# Designing a minibinder against translation initiation factor IF-1

The target was translation initiation factor IF-1 from Acidobacteriota.

Target sequence: MAAEPAVVIEILPSAAYRVELGNREQVVAHLAPGRQRNFVRLRVRDEVLVERTALDPARARIVELVRGRANEPGS

Starting binder sequence: SREEAAREIRTRIRDVNDVLDEIEEALASGKISKAEARYLRTQLKEIRFWLELLLKNVGSPDLRRDYIRVMRHYERVKGRFLNLLAAQ

Predicted structure:
């Protein structure tokens, strides 16, 4: 599945996040497994890459934390 | 499509396996108890069994319903694991 950008708009219980996709659709997303990701605490406005599925359109899998400043040239 | 569904299910099986590995590491480092590890392991092995069954039956008319049910179970179990880690 191709990853797509999304923005965190709400922090939910149990390490879940509501995110907004580029098409303005909102879905509940969870971080993919990983030792580094287990300690990540996302905040509202954080940018992520998510994988969506045909089987569960209301959920997305967060595969990458994208920080605009961290990924910008010369930042 | 059935290929996309199968790929997704395989990804989730990989996710479950990764969480199982992380649980054993947390147990070995003393971050969770034996009882906690046993509970989480049992739940995740059951989830993996269901995902493997769904993968064998991707043409089932109940695939989406059953997948969503299994994945909501996964979300609860992983959330519990992450809460236990955060309590450290």

All structures and binding effects described here were predicted by computation, not measured.

## The charged contacts of helices 1 and 3

The first candidate, D15L, replaced an aspartate in binder helix 1 that lay against target Pro33 and formed a salt bridge with target Arg61. Predicted affinity decreased sharply, and the binder could no longer be placed reliably. Leucine cannot pair with a positive charge, suggesting that the bridge was an important anchor.

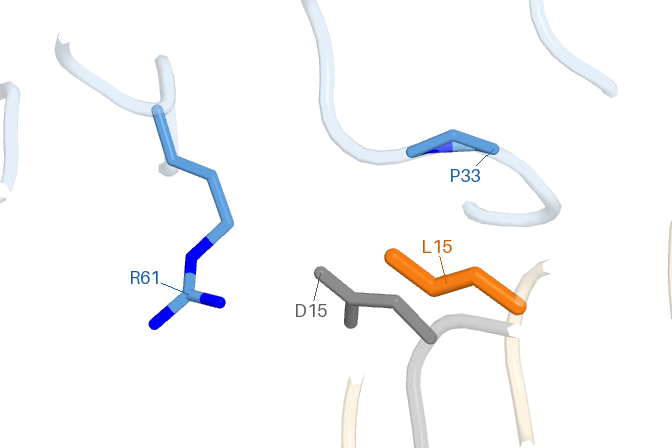
D15L beside target Pro33 and Arg61, with the old side chain gray, the new one orange and target residues blue. Each close-up shows one of several predicted models, with close polar atoms joined by dashes; a bond that most other predictions lack is treated as absent in the text.

E75Y, G79D and R80A changed helix 3. Binder Glu75 contacted target His30 and paired with Arg59, Gly79 grazed target Ser14, and binder Arg80 had no stable partner. This candidate underperformed the baseline in silico. Tyr75 still met both target residues and Asp79 hydrogen-bonded to Ser14, but the salt bridge to Arg59 was gone, one plausible cost among the three edits.

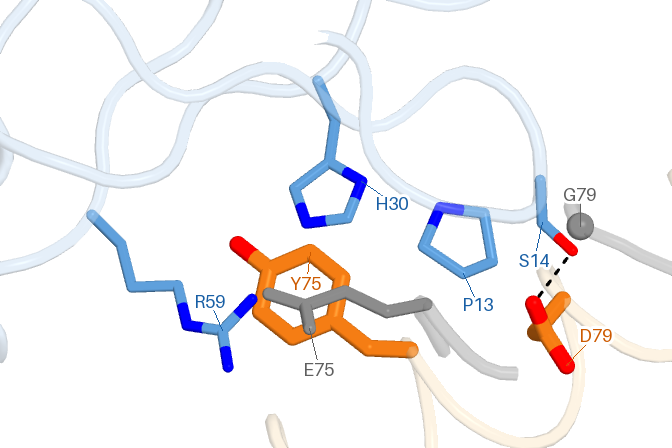
E75Y and G79D with target Ser14, His30 and Arg59.

E8Q, I9F and R64E altered three binder residues around target Leu55. Glu8 also hydrogen-bonded to target Thr53, and Arg64 to the target backbone at Ala54. The combination was predicted to be very harmful, leaving no dependable binding arrangement. Added bulk or the reversed charge may have disrupted this cluster.

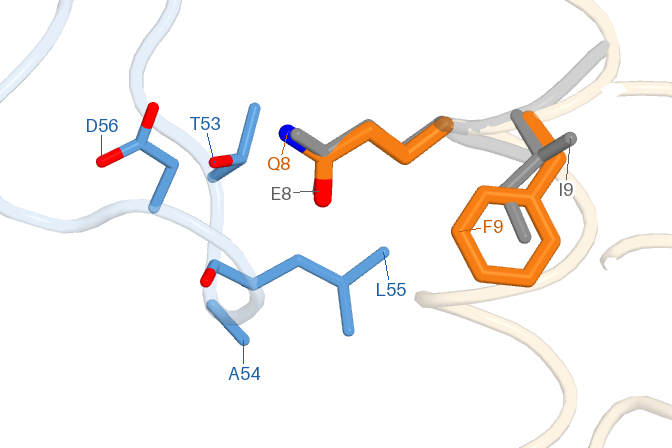
E8Q and I9F overlaid on the baseline pose, near target Thr53, Ala54 and Leu55.

In T11W with L82V, the original threonine touched target Arg61 and the leucine touched target Asn38. Predicted affinity fell steeply. Trp11 still met Arg61 and Val82 met target Ala15, but binder Asp15 lost its salt bridge. The large indole may have disturbed that pairing, although the two edits were not separated.

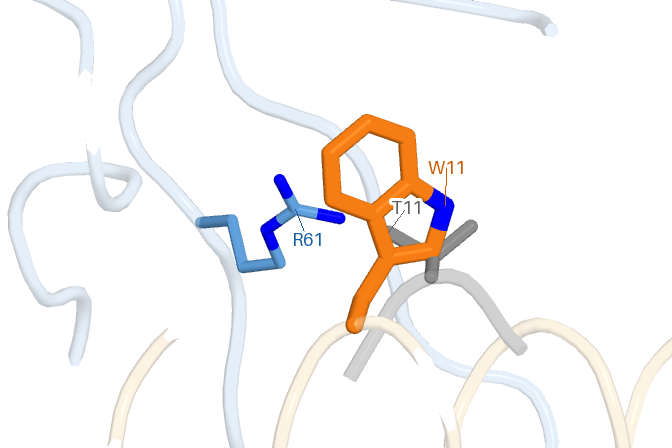
T11W beside target Arg61.

Y67F removed the hydroxyl from a tyrosine resting on target Leu55 and Asp56, while E75K reversed the charge facing target Arg59. The pair greatly underperformed in silico and yielded no trustworthy pose. Repulsion between the new lysine and Arg59 was a likely cause, though the hydroxyl might also have mattered.

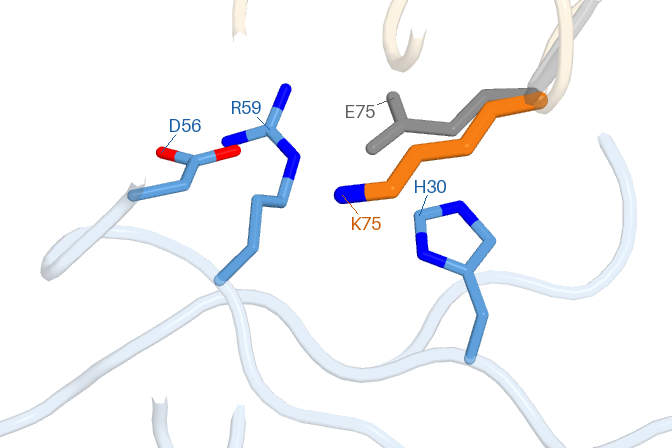
E75K overlaid on the baseline pose, with target His30, Asp56 and Arg59.

## Helix 1 at target Thr53

E8H alone replaced the glutamate that hydrogen-bonded to target Thr53 and leaned on Leu55. It was predicted to be strongly harmful, and no reliable complex emerged. The rigid imidazole ring may have fitted poorly where a flexible side chain had been.

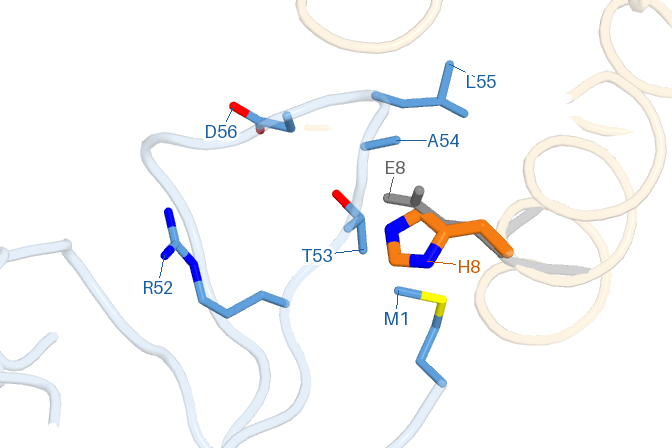
E8H overlaid on the baseline pose, near target Met1, Thr53 and Leu55.

E8Q changed the same glutamate, this time alongside L85Q, at a leucine touching target Asn38. Predicted affinity was essentially unchanged, and the baseline stayed. Binder Gln8 touched Thr53 without the hydrogen bond, and Gln85 had no lasting contact. Neither the charge at position 8 nor the leucine at 85 therefore seemed essential.

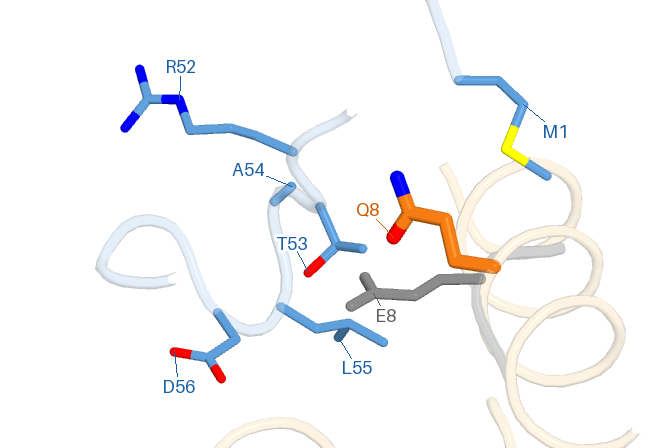
E8Q near target Met1, Thr53 and Leu55.

## Around target Pro33, Asn38 and Arg41

K78Y, L82H and A86E came together in helix 3. Lys78 had hydrogen-bonded to the backbone of target Leu31, Leu82 had rested on target Asn38, and Ala86 had just reached target Arg41. Predicted affinity increased, and all three edits entered the baseline. His82 settled against target Ala15, while Tyr78 only brushed target Leu31 and Pro33, and Glu86 remained marginal at Arg41. The rings may have fitted this surface better, but no single edit could be credited.

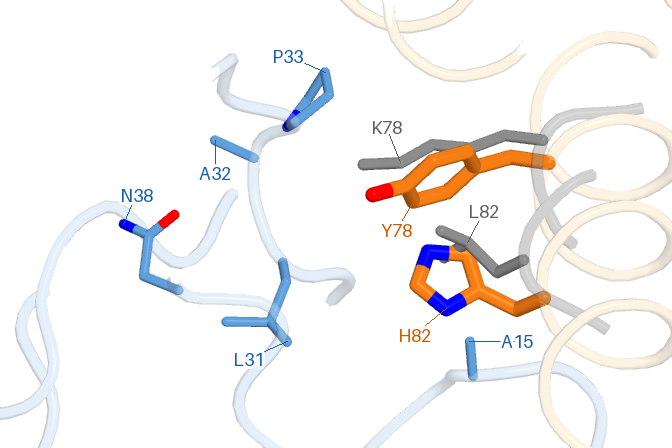
K78Y and L82H with target Ala15, Leu31, Pro33 and Asn38.

E86W then replaced the new glutamate at the fringe of target Arg41. The edit was predicted to be harmless but offered no gain and was not kept. The tryptophan lay against target Val40 and Arg41, so extra contact at this edge apparently counted for little.

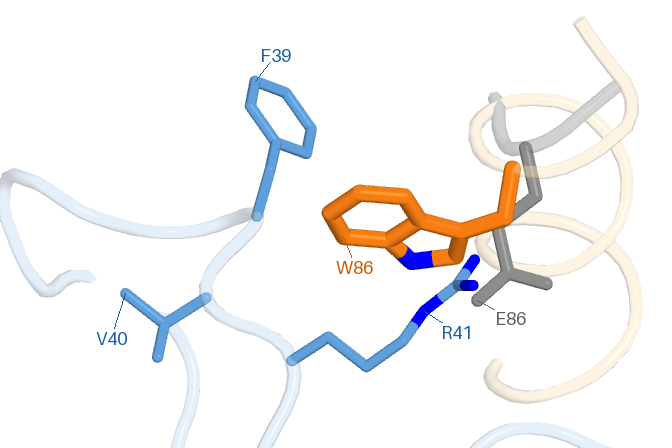
E86W beside target Phe39, Val40 and Arg41.

The next candidate combined V19S, D21I and G79M. Val19 sat against target Pro33, binder Asp21 had no regular partner, and Gly79 skimmed target Ser14. It underperformed in silico. Met79 gained contact with Ser14, but Ser19 scarcely reached Pro33. Either the loss of nonpolar cover on the proline or crowding at position 79 could have been responsible.

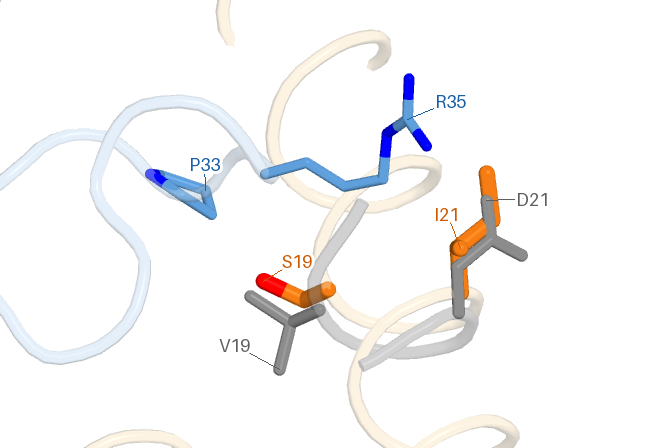
V19S and D21I with target Pro33 and Arg35.

E22G removed a helix 1 side chain that hydrogen-bonded to the backbone of target Gly34. It was predicted to be helpful and joined the baseline. Gly22 hardly met target Asn38, but binder His82 now rested against that residue. Glycine usually destabilizes a helix, so the gain may have come from making room around Asn38, although the contacts did not settle this.

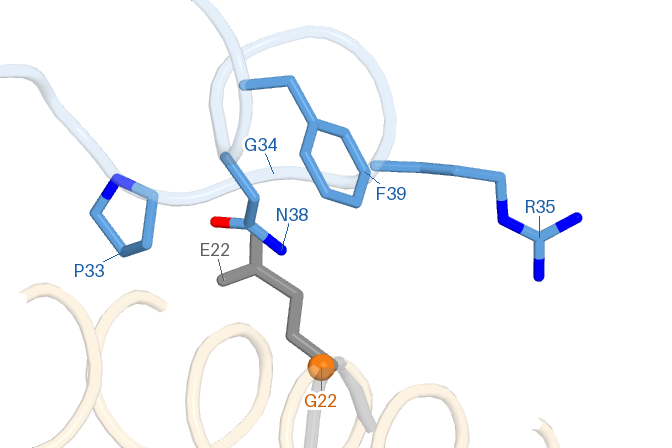
E22G near target Gly34, Arg35 and Asn38.

## Around target Asp56, Arg59 and Arg61

I68K, E75Y and G79D changed the isoleucine on target Asp56, the glutamate paired with target Arg59 and the glycine near target Ser14. A large decrease in predicted affinity followed. Each new side chain touched its predecessor's partner, but the Arg59 salt bridge vanished, and binder Arg72 lost both Asp56 and Arg59. A linked set of charge pairs appeared to have come apart.

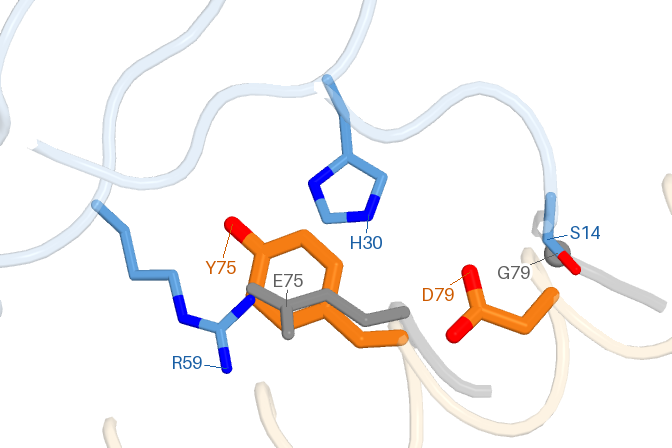
E75Y and G79D facing target Ser14, His30 and Arg59.

R7L, R64A and E75R were tried next. Binder Arg7 grazed target Met1, Arg64 hydrogen-bonded to the target backbone at Ala54 and Leu55, and Glu75 paired with target Arg59. The candidate underperformed badly in silico. Leu7 stayed peripheral, Ala64 lost the hydrogen bonds, and Arg75 put a positive charge beside Arg59, while binder Arg72 again disengaged. Repulsion and the missing bonds could both have contributed.

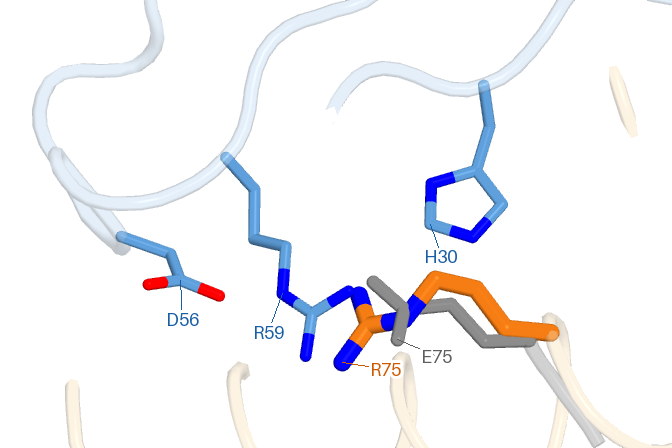
E75R with target His30, Asp56 and Arg59.

I68K was then made alone, at the isoleucine touching target Asp56. Predicted affinity held steady, and the edit was not carried forward. Lys68 kept that contact without adding a salt bridge, so this edit by itself did not explain the earlier triple's decline.

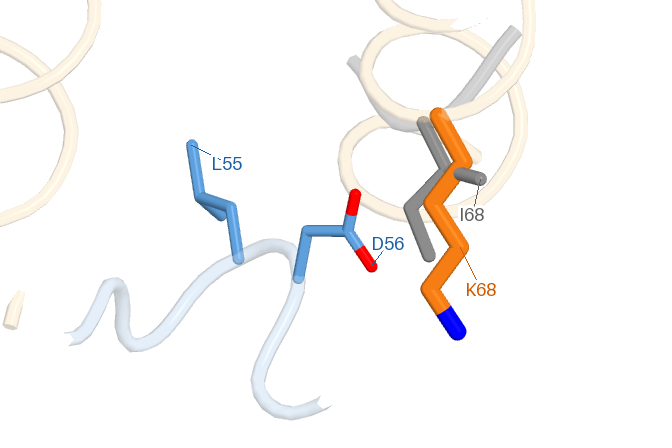
I68K beside target Leu55 and Asp56.

R12Y replaced a helix 1 arginine that sat close to the like charge of target Arg61. The edit was predicted to be harmful. Tyr12 lay against Arg61, but binder Arg64 lost its hydrogen bond to target Ala54, and binder Glu75 fitted less closely against target Arg59. Shifts elsewhere may have outweighed any relief of repulsion.

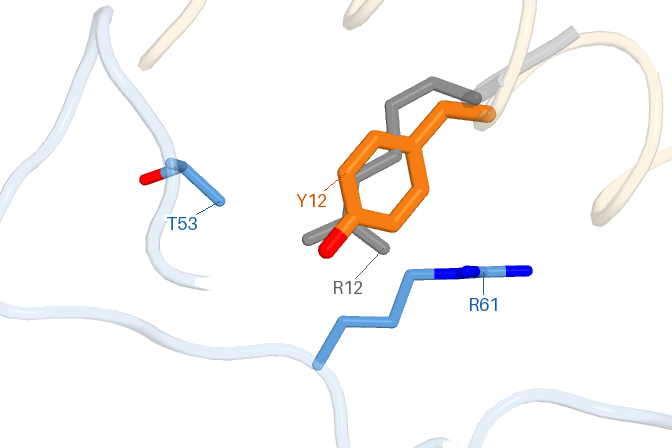
R12Y with target Thr53 and Arg61.

I68K and E75Y revisited the contacts with target Asp56 and Arg59, leaving binder Gly79 intact. Predicted affinity decreased. Both new residues touched the target, but the salt bridges from binder positions 72 and 75 were lost. Since I68K alone had been neutral, the comparison implicated E75Y. The larger decline with G79D included suggested that the aspartate had added a cost of its own.

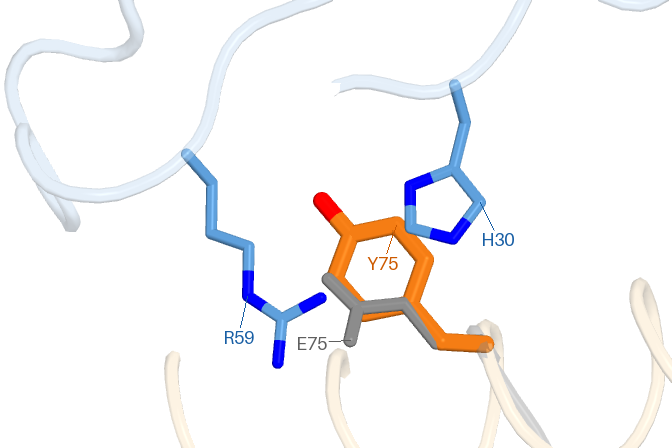
E75Y against target His30 and Arg59.

## The flanks at target Leu55 and Arg41

E8Q was paired with V77A. In this baseline, Glu8 touched target Thr53 and Leu55 and hydrogen-bonded to the backbone of Ala54 and Leu55, whereas binder Val77 made no persistent contact. The candidate outperformed the baseline in silico and replaced it. Gln8 stayed against Thr53 and Leu55 without those bonds, and Ala77 remained off the interface. The contacts did not explain the gain or reveal which edit supplied it.

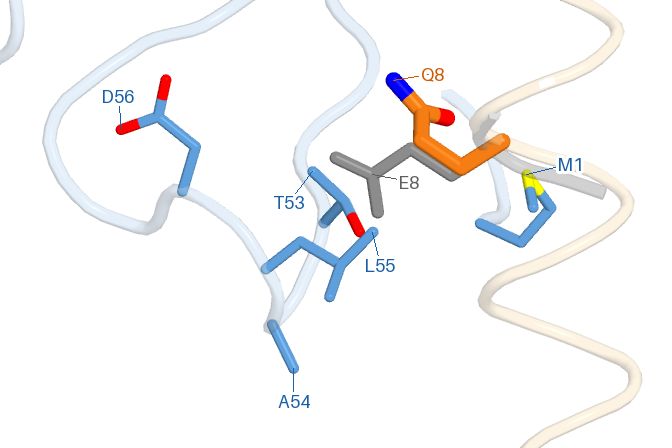
E8Q with target Thr53, Ala54 and Leu55.

R12F, Y74H and E86F changed an arginine against target Arg61, a tyrosine skimming target Pro33 and a glutamate now resting on target Arg41. Together they were predicted to be very harmful. Phe12 met Arg61 and Phe86 met target Phe39 and Arg41, but His74 had no stable partner, and binder Tyr78 slipped off target Ala15 and His30. As with R12Y, a ring at position 12 may have shifted the fit, though the other edits could have shared the blame.

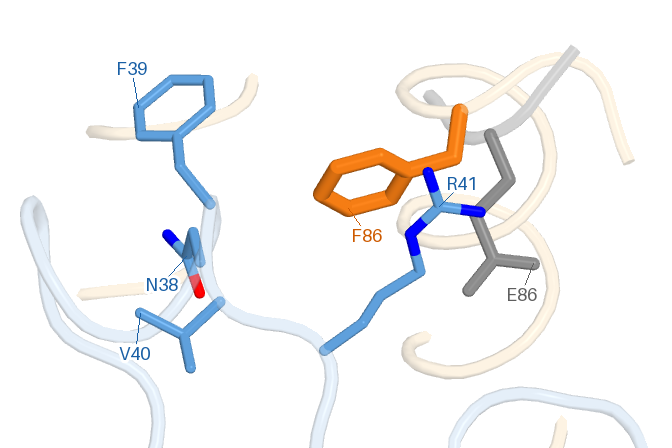
E86F near target Phe39 and Arg41.

A5V enlarged a helix 1 alanine touching target Leu55. It was predicted to be harmless, with no advantage, and the alanine was retained. Val5 kept the contact while binder Gln8 lost its own with Leu55, suggesting that the added bulk merely redistributed the packing.

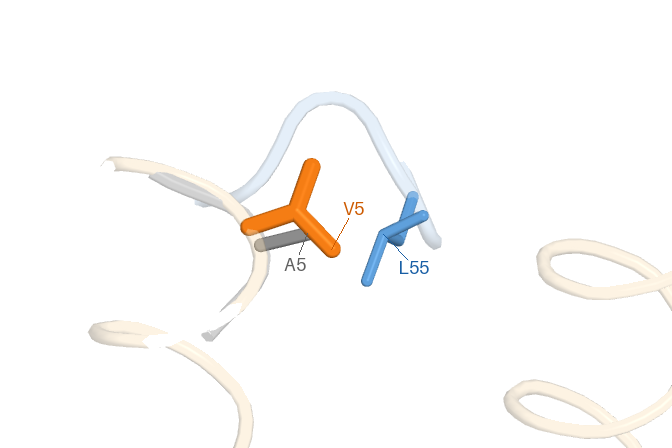
A5V beside target Leu55.

## The whole interface

The best design carried E8Q, E22G, V77A, K78Y, L82H and A86E. It far outperformed the starting binder in silico, and its interface was modelled with confidence.

Final binder sequence: SREEAARQIRTRIRDVNDVLDGIEEALASGKISKAEARYLRTQLKEIRFWLELLLKNVGSPDLRRDYIRVMRHYERAYGRFHNLLEAQ

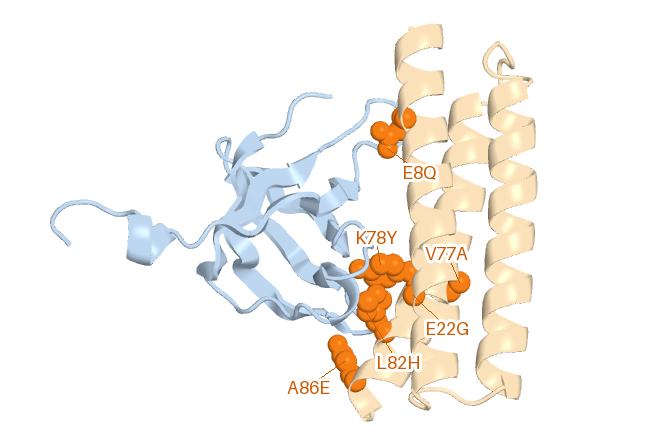
The final complex, with the target pale blue, the binder pale orange and side chains that differ from the start as orange spheres.

The predictions favored a binder that answered the target's charges: Asp15 opposite target Arg61, Glu75 opposite target Arg59, and Arg72 opposite target Asp56. Around these pairs, binder Ala5, Leu63, Arg64 and Tyr67 enclosed target Leu55, and the nonpolar binder Val19 covered target Pro33. Binder position 8 suited a flexible polar side chain, glutamine or glutamate, and position 12 did best with arginine.

At the other end, the predictions favored glycine at binder position 22 and the combination of Tyr78, His82 and Glu86. In the final model, the tyrosine met target Ala15 and His30 and hydrogen-bonded to the Leu31 backbone, the histidine met target Ala15 and Asn38, and the glutamate met target Arg41.

The predictions argued against removing the binder's acids at 15 and 75, and against rings at 8 and 12. Less certainly, because the edits came in groups, they disfavored bulk at 11, replacing Arg64 and enlarging Gly79. Candidates that gave up the salt bridge to target Arg59 or Arg61 always had lower predicted affinity, whatever contacts they gained.